User: The target is a DUF6876 family protein from Bacteroidota: METTLSPQEIRENLAQFHGTENFYKHPLCNVIWTDGAQYVIDSCNAHWLVSDVSIQCDALKDKSEFIKVQLSCENEKGTLEYTNGNGKLLHVHEYRYTDFPLDVIAFYYTNGTLLLPSEY

The starting antibody Fv is: VH: EVQLVESGGGLVQPGGSLRLSCAASGFTYKVNSFHWVRQAPGKGLEWVASINIYVNKTYYADSVKGRFTISADTSKNTAYLQMNSLRAEDTAVYYCARRAADAYTANDYFAYWGQGTLVTVSS VL: DIQMTQSPSSLSASVGDRVTITCRASQSTTNNVAWYQQKPGKAPKLLIYSANKLQSGVPSRFSGSRSGTDFTLTISSLQPEDFATYYCQQENFPYFTFGQGTKVEIK

Here is the predicted structure of the unmutated complex.
Amino acid sequence: METTLSPQEIRENLAQFHGTENFYKHPLCNVIWTDGAQYVIDSCNAHWLVSDVSIQCDALKDKSEFIKVQLSCENEKGTLEYTNGNGKLLHVHEYRYTDFPLDVIAFYYTNGTLLLPSEY
Amino acid sequence: EVQLVESGGGLVQPGGSLRLSCAASGFTYKVNSFHWVRQAPGKGLEWVASINIYVNKTYYADSVKGRFTISADTSKNTAYLQMNSLRAEDTAVYYCARRAADAYTANDYFAYWGQGTLVTVSS
Amino acid sequence: DIQMTQSPSSLSASVGDRVTITCRASQSTTNNVAWYQQKPGKAPKLLIYSANKLQSGVPSRFSGSRSGTDFTLTISSLQPEDFATYYCQQENFPYFTFGQGTKVEIK
Repeated sequence: METTLSPQEIRENLAQFHGTENFYKHPLCNVIWTDGAQYVIDSCNAHWLVSDVSIQCDALKDKSEFIKVQLSCENEKGTLEYTNGNGKLLHVHEYRYTDFPLDVIAFYYTNGTLLLPSEY
Repeated sequence: EVQLVESGGGLVQPGGSLRLSCAASGFTYKVNSFHWVRQAPGKGLEWVASINIYVNKTYYADSVKGRFTISADTSKNTAYLQMNSLRAEDTAVYYCARRAADAYTANDYFAYWGQGTLVTVSS
Repeated sequence: DIQMTQSPSSLSASVGDRVTITCRASQSTTNNVAWYQQKPGKAPKLLIYSANKLQSGVPSRFSGSRSGTDFTLTISSLQPEDFATYYCQQENFPYFTFGQGTKVEIK
């Protein structure tokens, strides 16, 4: 399978993730993720993103039962925002440079599991 | 195409019990979450309970906590609402709802609703 | 908890009128607000999500907007099929909160 799909093709494929058959384990922290999150890794060459999000959510788990995570990309820069389920900002990470192919992606984290919003 | 069908409503005396079912179809995956929303006659919508299977969590409105239990059978793509110690104020149409979200955004909304099943709690 | 106070509770309008319905959140919140239409004996139908995004298949005369904690549903030119009750909804994890509803009636 080609790993360099267009952003539009990636978005179309992401729309099909409404649940997961498999869970994948982070090697260093107690976080698992879904098929949808794995697809982001594979299609966007984004192991760095899902790993960073997993580690940070694991660090934040005692501050909020539920964490919403959003990466926004503009002008080859990225802002990764972590909020609770009610919009309270918990943490922000800035990427000075990123080649992430989408202008936005989001994850939900709760009870040790990282998933796409459409899978929740 | 997603379809939700509720069943199990009926007439029950105060203090009684009823079990509602919500069967989901049209998914390529097993459904991860279910929501119950009720509407008393002539009144507005009230969220009742939610289950999320992947994260092993259930949530309840304060008005039903301790009396209602939400569960799911993933092999049947079906959720249940066990309603015990029923009261007159539990009289309502009970809707099963499925949230949706764009894969990119962290916004929730109920895009899929069943037809509703009527529960009447009366002497 | 975020409470959603919806106003007005009812209104009378004529076909062709511009109708505006407001929900106020009790505290600062996200754009995670949805609007539903409900006709008697029917399940609610989603109109607007994420405060201002139109659900597929919903006529463009419906629109949503946000100003601070105030969320607004607008029907630019009311049609006969638009006489119904409208609800806003916000997620306040783990709870979902609905406004009290606005009944739009024929004048």

Where do they meet?

Model: The heavy chain (HC) covers the target's Arg11 and Leu14, the loop at His18 to Thr20, a strand around Tyr108, and the tail ending in Tyr120. The light chain (LC) meets Glu65, Phe66, Lys68, Gly85 and Asn86. All structures and binding effects here are computed, not measured. Numbering is sequential along each chain, and residues without HC or LC are the target's. Each candidate is built on, and compared with, the best design so far.

User: What happens with HC Asp102Ser and LC Glu91Asp?

Model: Predicted binding is greatly reduced, with no reliable bound arrangement. HC Asp102 only grazes Pro117 and Ser118, whereas LC Glu91 forms a salt bridge with Lys68. Aspartate keeps the charge but may be too short, although either substitution could be responsible.

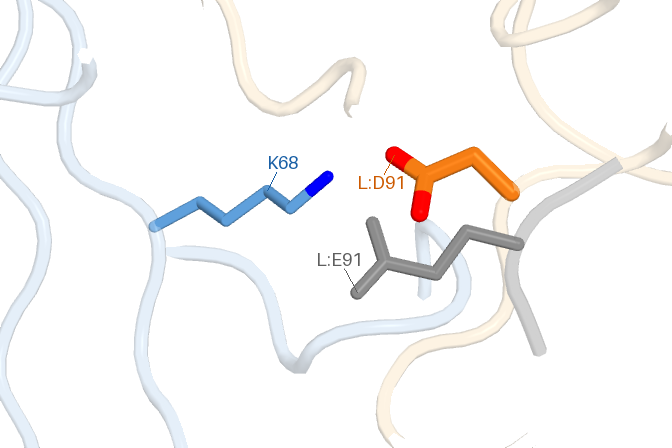
LC Glu91Asp near target Lys68, overlaid on the earlier pose, with the old side chain gray, the new orange and target residues blue. Here and below, any dashes link polar atoms that lie close in one sampled model; the discussion ignores those that don't recur across predictions.

User: And HC Tyr29Gly with HC Ala103Ile?

Model: The predicted effect is negative. Glycine gives up the ring's contact with Gly19, and isoleucine meets Arg11 instead of Leu14. HC Tyr104 loses Leu14 and its backbone hydrogen bond with Ala106, while HC Arg98 loses its bond to His18. The larger side chain may displace its loop.

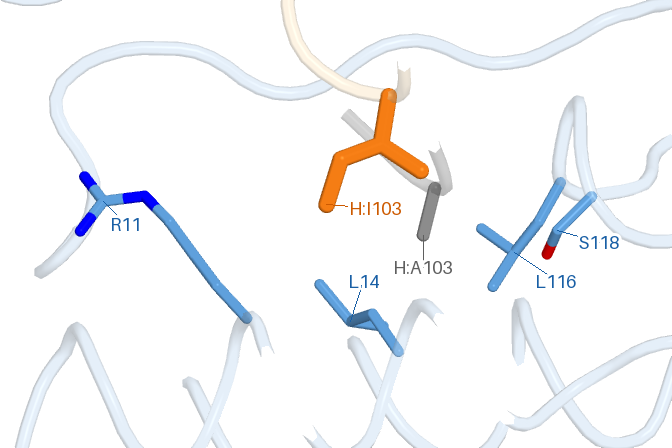
HC Ala103Ile with target Arg11, Leu14, Leu116 and Ser118.

User: How about HC Ser33Arg with LC Ser28Asp?

Model: This pair is predicted to be severely damaging, leaving the complex's geometry uncertain. HC Ser33 hydrogen-bonds to the Tyr120 backbone, where a long arginine may not fit. LC Ser28 has no consistent target contact, so suspicion falls mainly on the HC substitution.

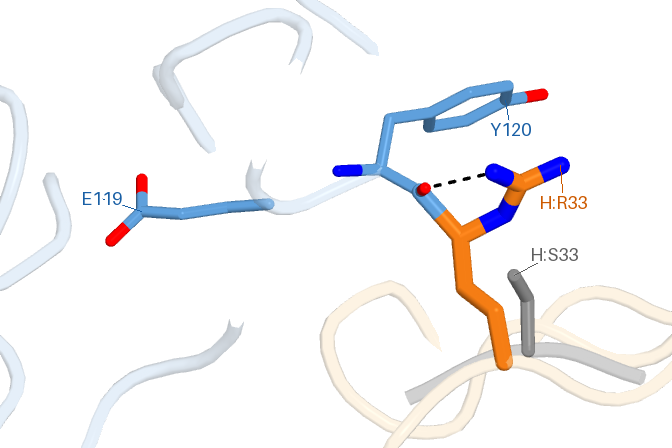
HC Ser33Arg with target Glu119 and Tyr120.

User: What do HC Ala103Val and HC Thr105Lys do?

Model: Predicted binding is sharply reduced. Valine still touches Leu14, and lysine only brushes Pro117, but HC Tyr104 again loses Leu14 and its bond with Ala106. Both branched replacements for HC Ala103 coincide with this shift, suggesting limited room, though neither appears alone.

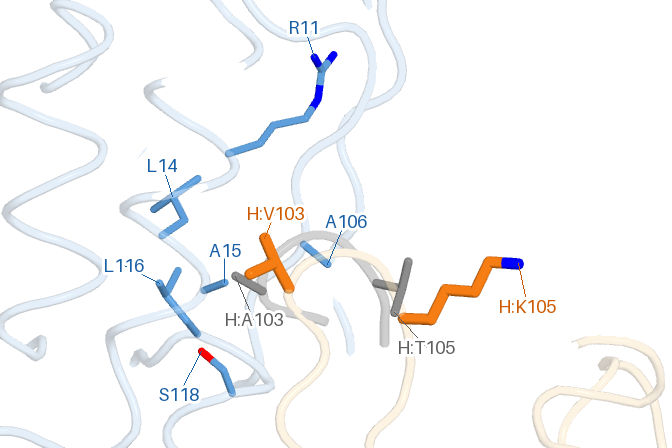
HC Ala103Val and HC Thr105Lys with target Arg11, Leu14, Ala106 and Ser118.

User: What about HC Asn52Asp with HC Lys57Tyr?

Model: The predicted effect is strongly negative, and no dependable pose emerges. HC Asn52 rests against Tyr120, while HC Lys57 touches Asn111 and pairs with Glu65. Removing a positive charge and adding a negative one plausibly suits this acidic neighborhood poorly.

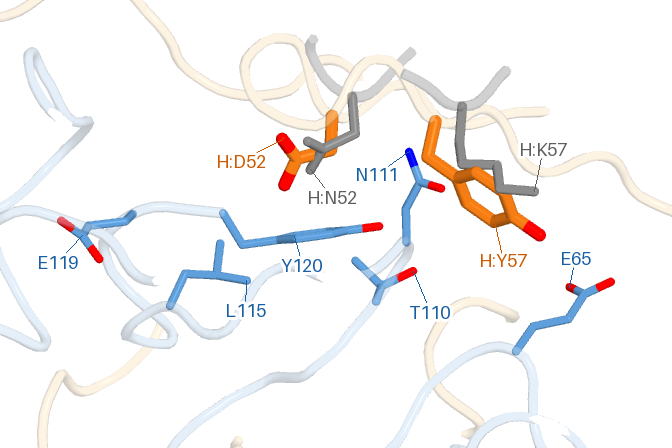
HC Lys57Tyr and HC Asn52Asp with target Glu65, Asn111, Glu119 and Tyr120.

User: And HC Asn52Ser with HC Val55Ile?

Model: They are predicted to be highly deleterious. Serine keeps the Tyr120 contact. Isoleucine retains valine's contacts with Thr110 and Thr113 and its backbone bond to Asn111, and also reaches Tyr120. These contacts do not explain the decline.

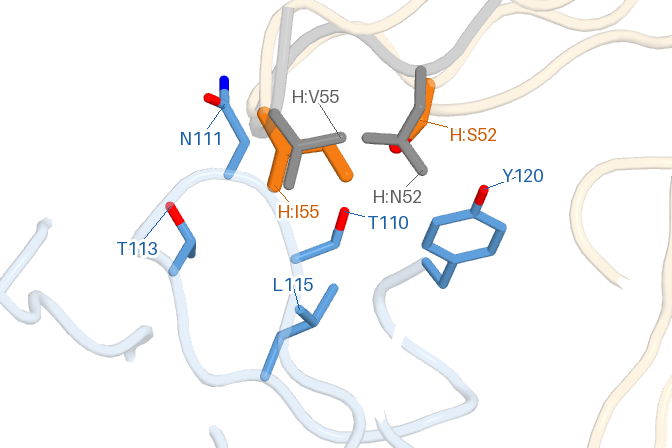
HC Val55Ile and HC Asn52Ser with target Thr110, Asn111, Thr113 and Tyr120.

User: How do HC Ala101Pro and HC Asp102His fare?

Model: Predicted binding is heavily reduced, and the antibody cannot be placed reliably. HC Ala101 sits against Pro117, and proline could distort the loop there. However, both candidates replacing HC Asp102 fare badly, so it may matter more than its faint contacts suggest.

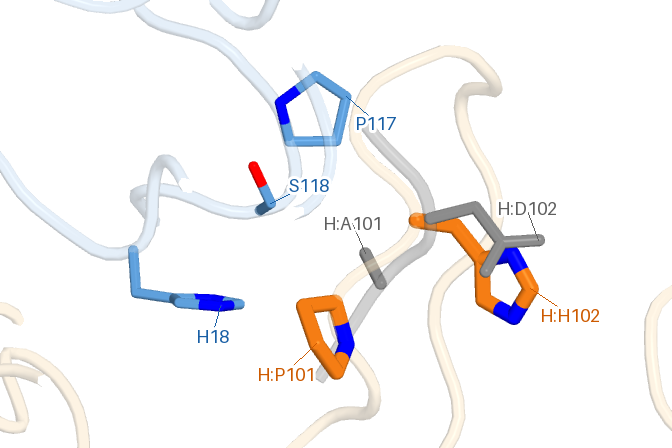
HC Ala101Pro and HC Asp102His with target His18, Pro117 and Ser118.

User: What comes of HC Tyr104Phe with LC Phe93Leu?

Model: Predicted binding is improved, making this the best design so far. HC Phe104 keeps Arg11 and Leu14 but loses Ile105 and the Ala106 bond, so that bond seems dispensable. LC Leu93 keeps Phe66 and Gly85, trades Glu65 for Lys68 and Tyr108, and shifts its backbone bond from Asn86 to Gly85. LC Asn92 gains a bond to the Asn86 backbone, while HC Lys57 and HC Tyr59 release Glu65. Flexible leucine may nestle better here, but the credit cannot be divided.

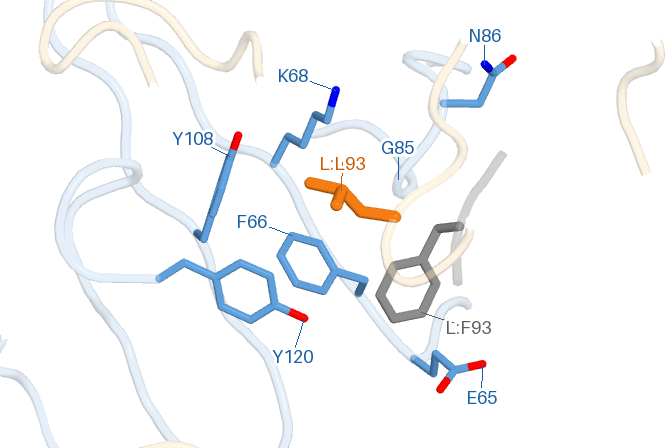
LC Phe93Leu with target Phe66, Lys68, Gly85, Asn86 and Tyr108.

User: And HC Phe104Trp with LC Tyr95Phe?

Model: The pair is predicted to be neutral and is not kept. Tryptophan adds Val104 and Ile105 to the Arg11 and Leu14 contacts. Without its hydroxyl, LC Phe95 loses the hydrogen bond to Glu65, and LC Pro94 also lets go, though HC Lys57 regains its salt bridge. Gains and losses may cancel.

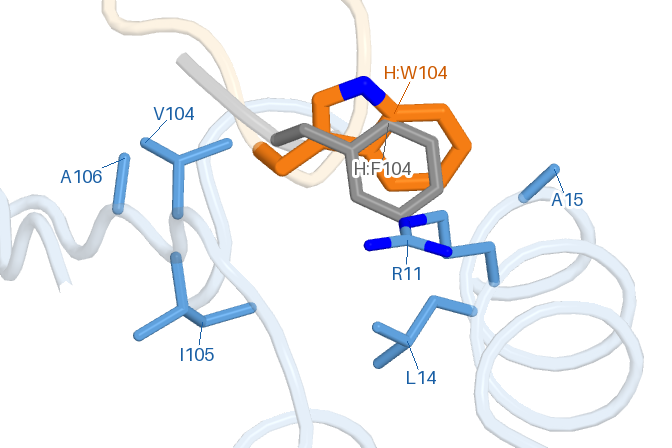
HC Phe104Trp with target Arg11, Leu14, Val104 and Ile105.

User: What about HC Asn32His with HC Asn56Phe?

Model: Predicted binding is essentially unchanged, so the best design so far stands. Histidine forfeits hydrogen bonds to the Glu119 and Tyr120 backbones and only skims His18 and Gly19. Position HC 56, previously just grazing Asn111, now bonds to it through the backbone and meets Phe23. Together with a new bond from HC Asn52 to Glu119, this may compensate.

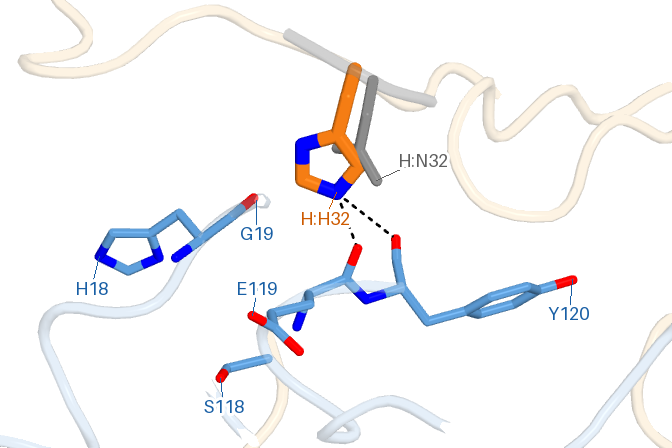
HC Asn32His with target His18, Gly19, Glu119 and Tyr120.

User: How do LC Gln90Asn and LC Pro94Glu affect things?

Model: The predicted effect is strongly negative. LC Gln90 lightly touches Asn86 and LC Pro94 lies against Glu65 and Phe66, but neither replacement holds a contact. LC Glu91, LC Asn92 and LC Tyr95 lose bonds to Lys68, Asn86 and Glu65, respectively, although the HC Lys57 salt bridge returns. Glutamate may repel Glu65, and losing proline may loosen the loop.

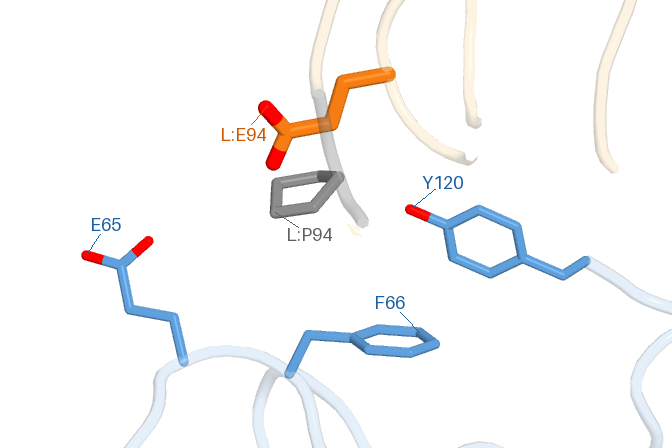
LC Pro94Glu with target Glu65, Phe66 and Tyr120.

User: And HC Tyr54Gly with LC Asn92Thr?

Model: These are predicted to be damaging. The tyrosine covers Gly19, Thr20 and Phe23, whereas glycine hardly reaches Phe23. Threonine stays against Asn86 but loses the hydrogen bond to its backbone. Either loss could outweigh the backbone bond that HC Asn56 gains to Asn111.

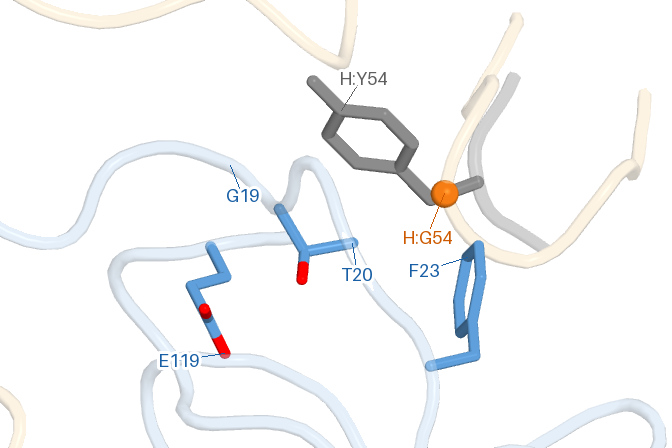
HC Tyr54Gly with target Gly19, Thr20 and Phe23.

User: What happens with HC Ala106Leu and HC Asp108Met?

Model: They are predicted to be beneficial, and both carry forward. Leucine keeps alanine's contact and backbone bond with Lys68, swaps packing against Tyr108 for a backbone bond to it, and reaches Gln70 and the target's Ala106. Methionine gives up aspartate's hydrogen bond and contact with Tyr108 and lies against Tyr120. HC Phe104 also gains Ile105, while HC Ala101 leaves Pro117. Longer nonpolar side chains plausibly fill this surface better.

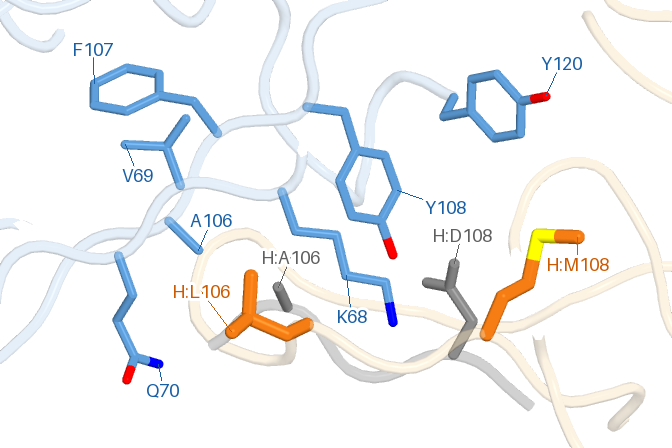
HC Ala106Leu and HC Asp108Met with target Lys68, Gln70, Ala106, Tyr108 and Tyr120.

User: What about HC Tyr54Ile with HC Arg99Leu?

Model: The predicted effect is positive, and both are kept. Isoleucine touches Gly19, Thr20 and Phe23, where tyrosine by now reaches only the first two. Given the glycine result, nonpolar bulk may matter here more than a ring. Leucine stays against Tyr120 but surrenders arginine's hydrogen bonds to the Pro117, Ser118 and Tyr120 backbones. HC Ala101 regains Pro117 and HC Met108 reaches Tyr108, so closer nonpolar packing may outweigh the lost bonds.

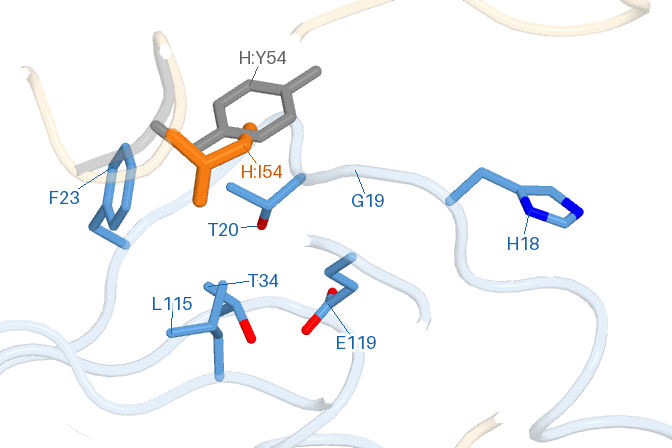
HC Tyr54Ile with target His18, Gly19, Thr20 and Phe23.

User: Which design is best overall?

Model: That last candidate, whose predicted binding is greatly improved over the start, with a confidently modelled interface. It carries Tyr54Ile, Arg99Leu, Tyr104Phe, Ala106Leu and Asp108Met in HC, and Phe93Leu in LC: VH: EVQLVESGGGLVQPGGSLRLSCAASGFTYKVNSFHWVRQAPGKGLEWVASINIIVNKTYYADSVKGRFTISADTSKNTAYLQMNSLRAEDTAVYYCARLAADAFTLNMYFAYWGQGTLVTVSS VL: DIQMTQSPSSLSASVGDRVTITCRASQSTTNNVAWYQQKPGKAPKLLIYSANKLQSGVPSRFSGSRSGTDFTLTISSLQPEDFATYYCQQENLPYFTFGQGTKVEIK

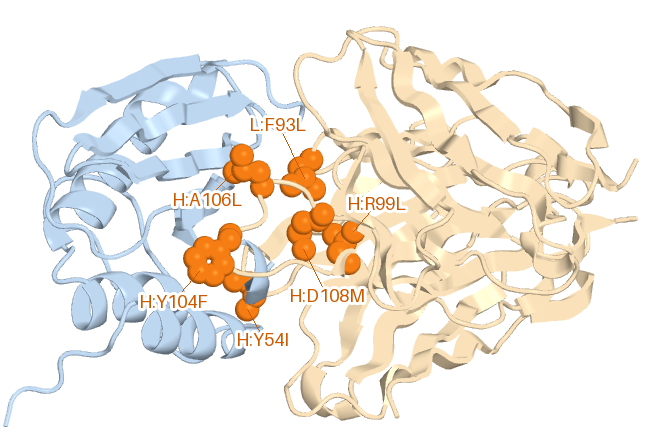
The final complex, with the target pale blue, the binder pale orange and side chains differing from the start as orange spheres.

User: So what does this target want from a binder?

Model: Because substitutions come in pairs, individual preferences are inferences. The predictions favor nonpolar side chains at the center: HC Leu99 and HC Met108 against Tyr120, HC Leu106 by Lys68 and Gln70, and LC Leu93 against Phe66 and Tyr108. They also favor an aromatic ring at HC 104 over Arg11 and Leu14, and hydrophobic bulk at HC 54 over Gly19, Thr20 and Phe23.

Around these, they favor keeping polar partners: HC Ser33 for the Tyr120 backbone, LC Glu91 for Lys68 and LC Asn92 for Asn86. HC Val55 and LC Pro94 supply compact contacts with Thr110 and Glu65, respectively.

The predictions argue against enlarging HC Ser33, HC Ala101 or HC Ala103, stripping HC 29 or HC 54 to glycine, and adding negative charge near Glu65. They also suggest caution over replacing HC Asn52 or HC Asp102, whose modest contacts may understate their roles.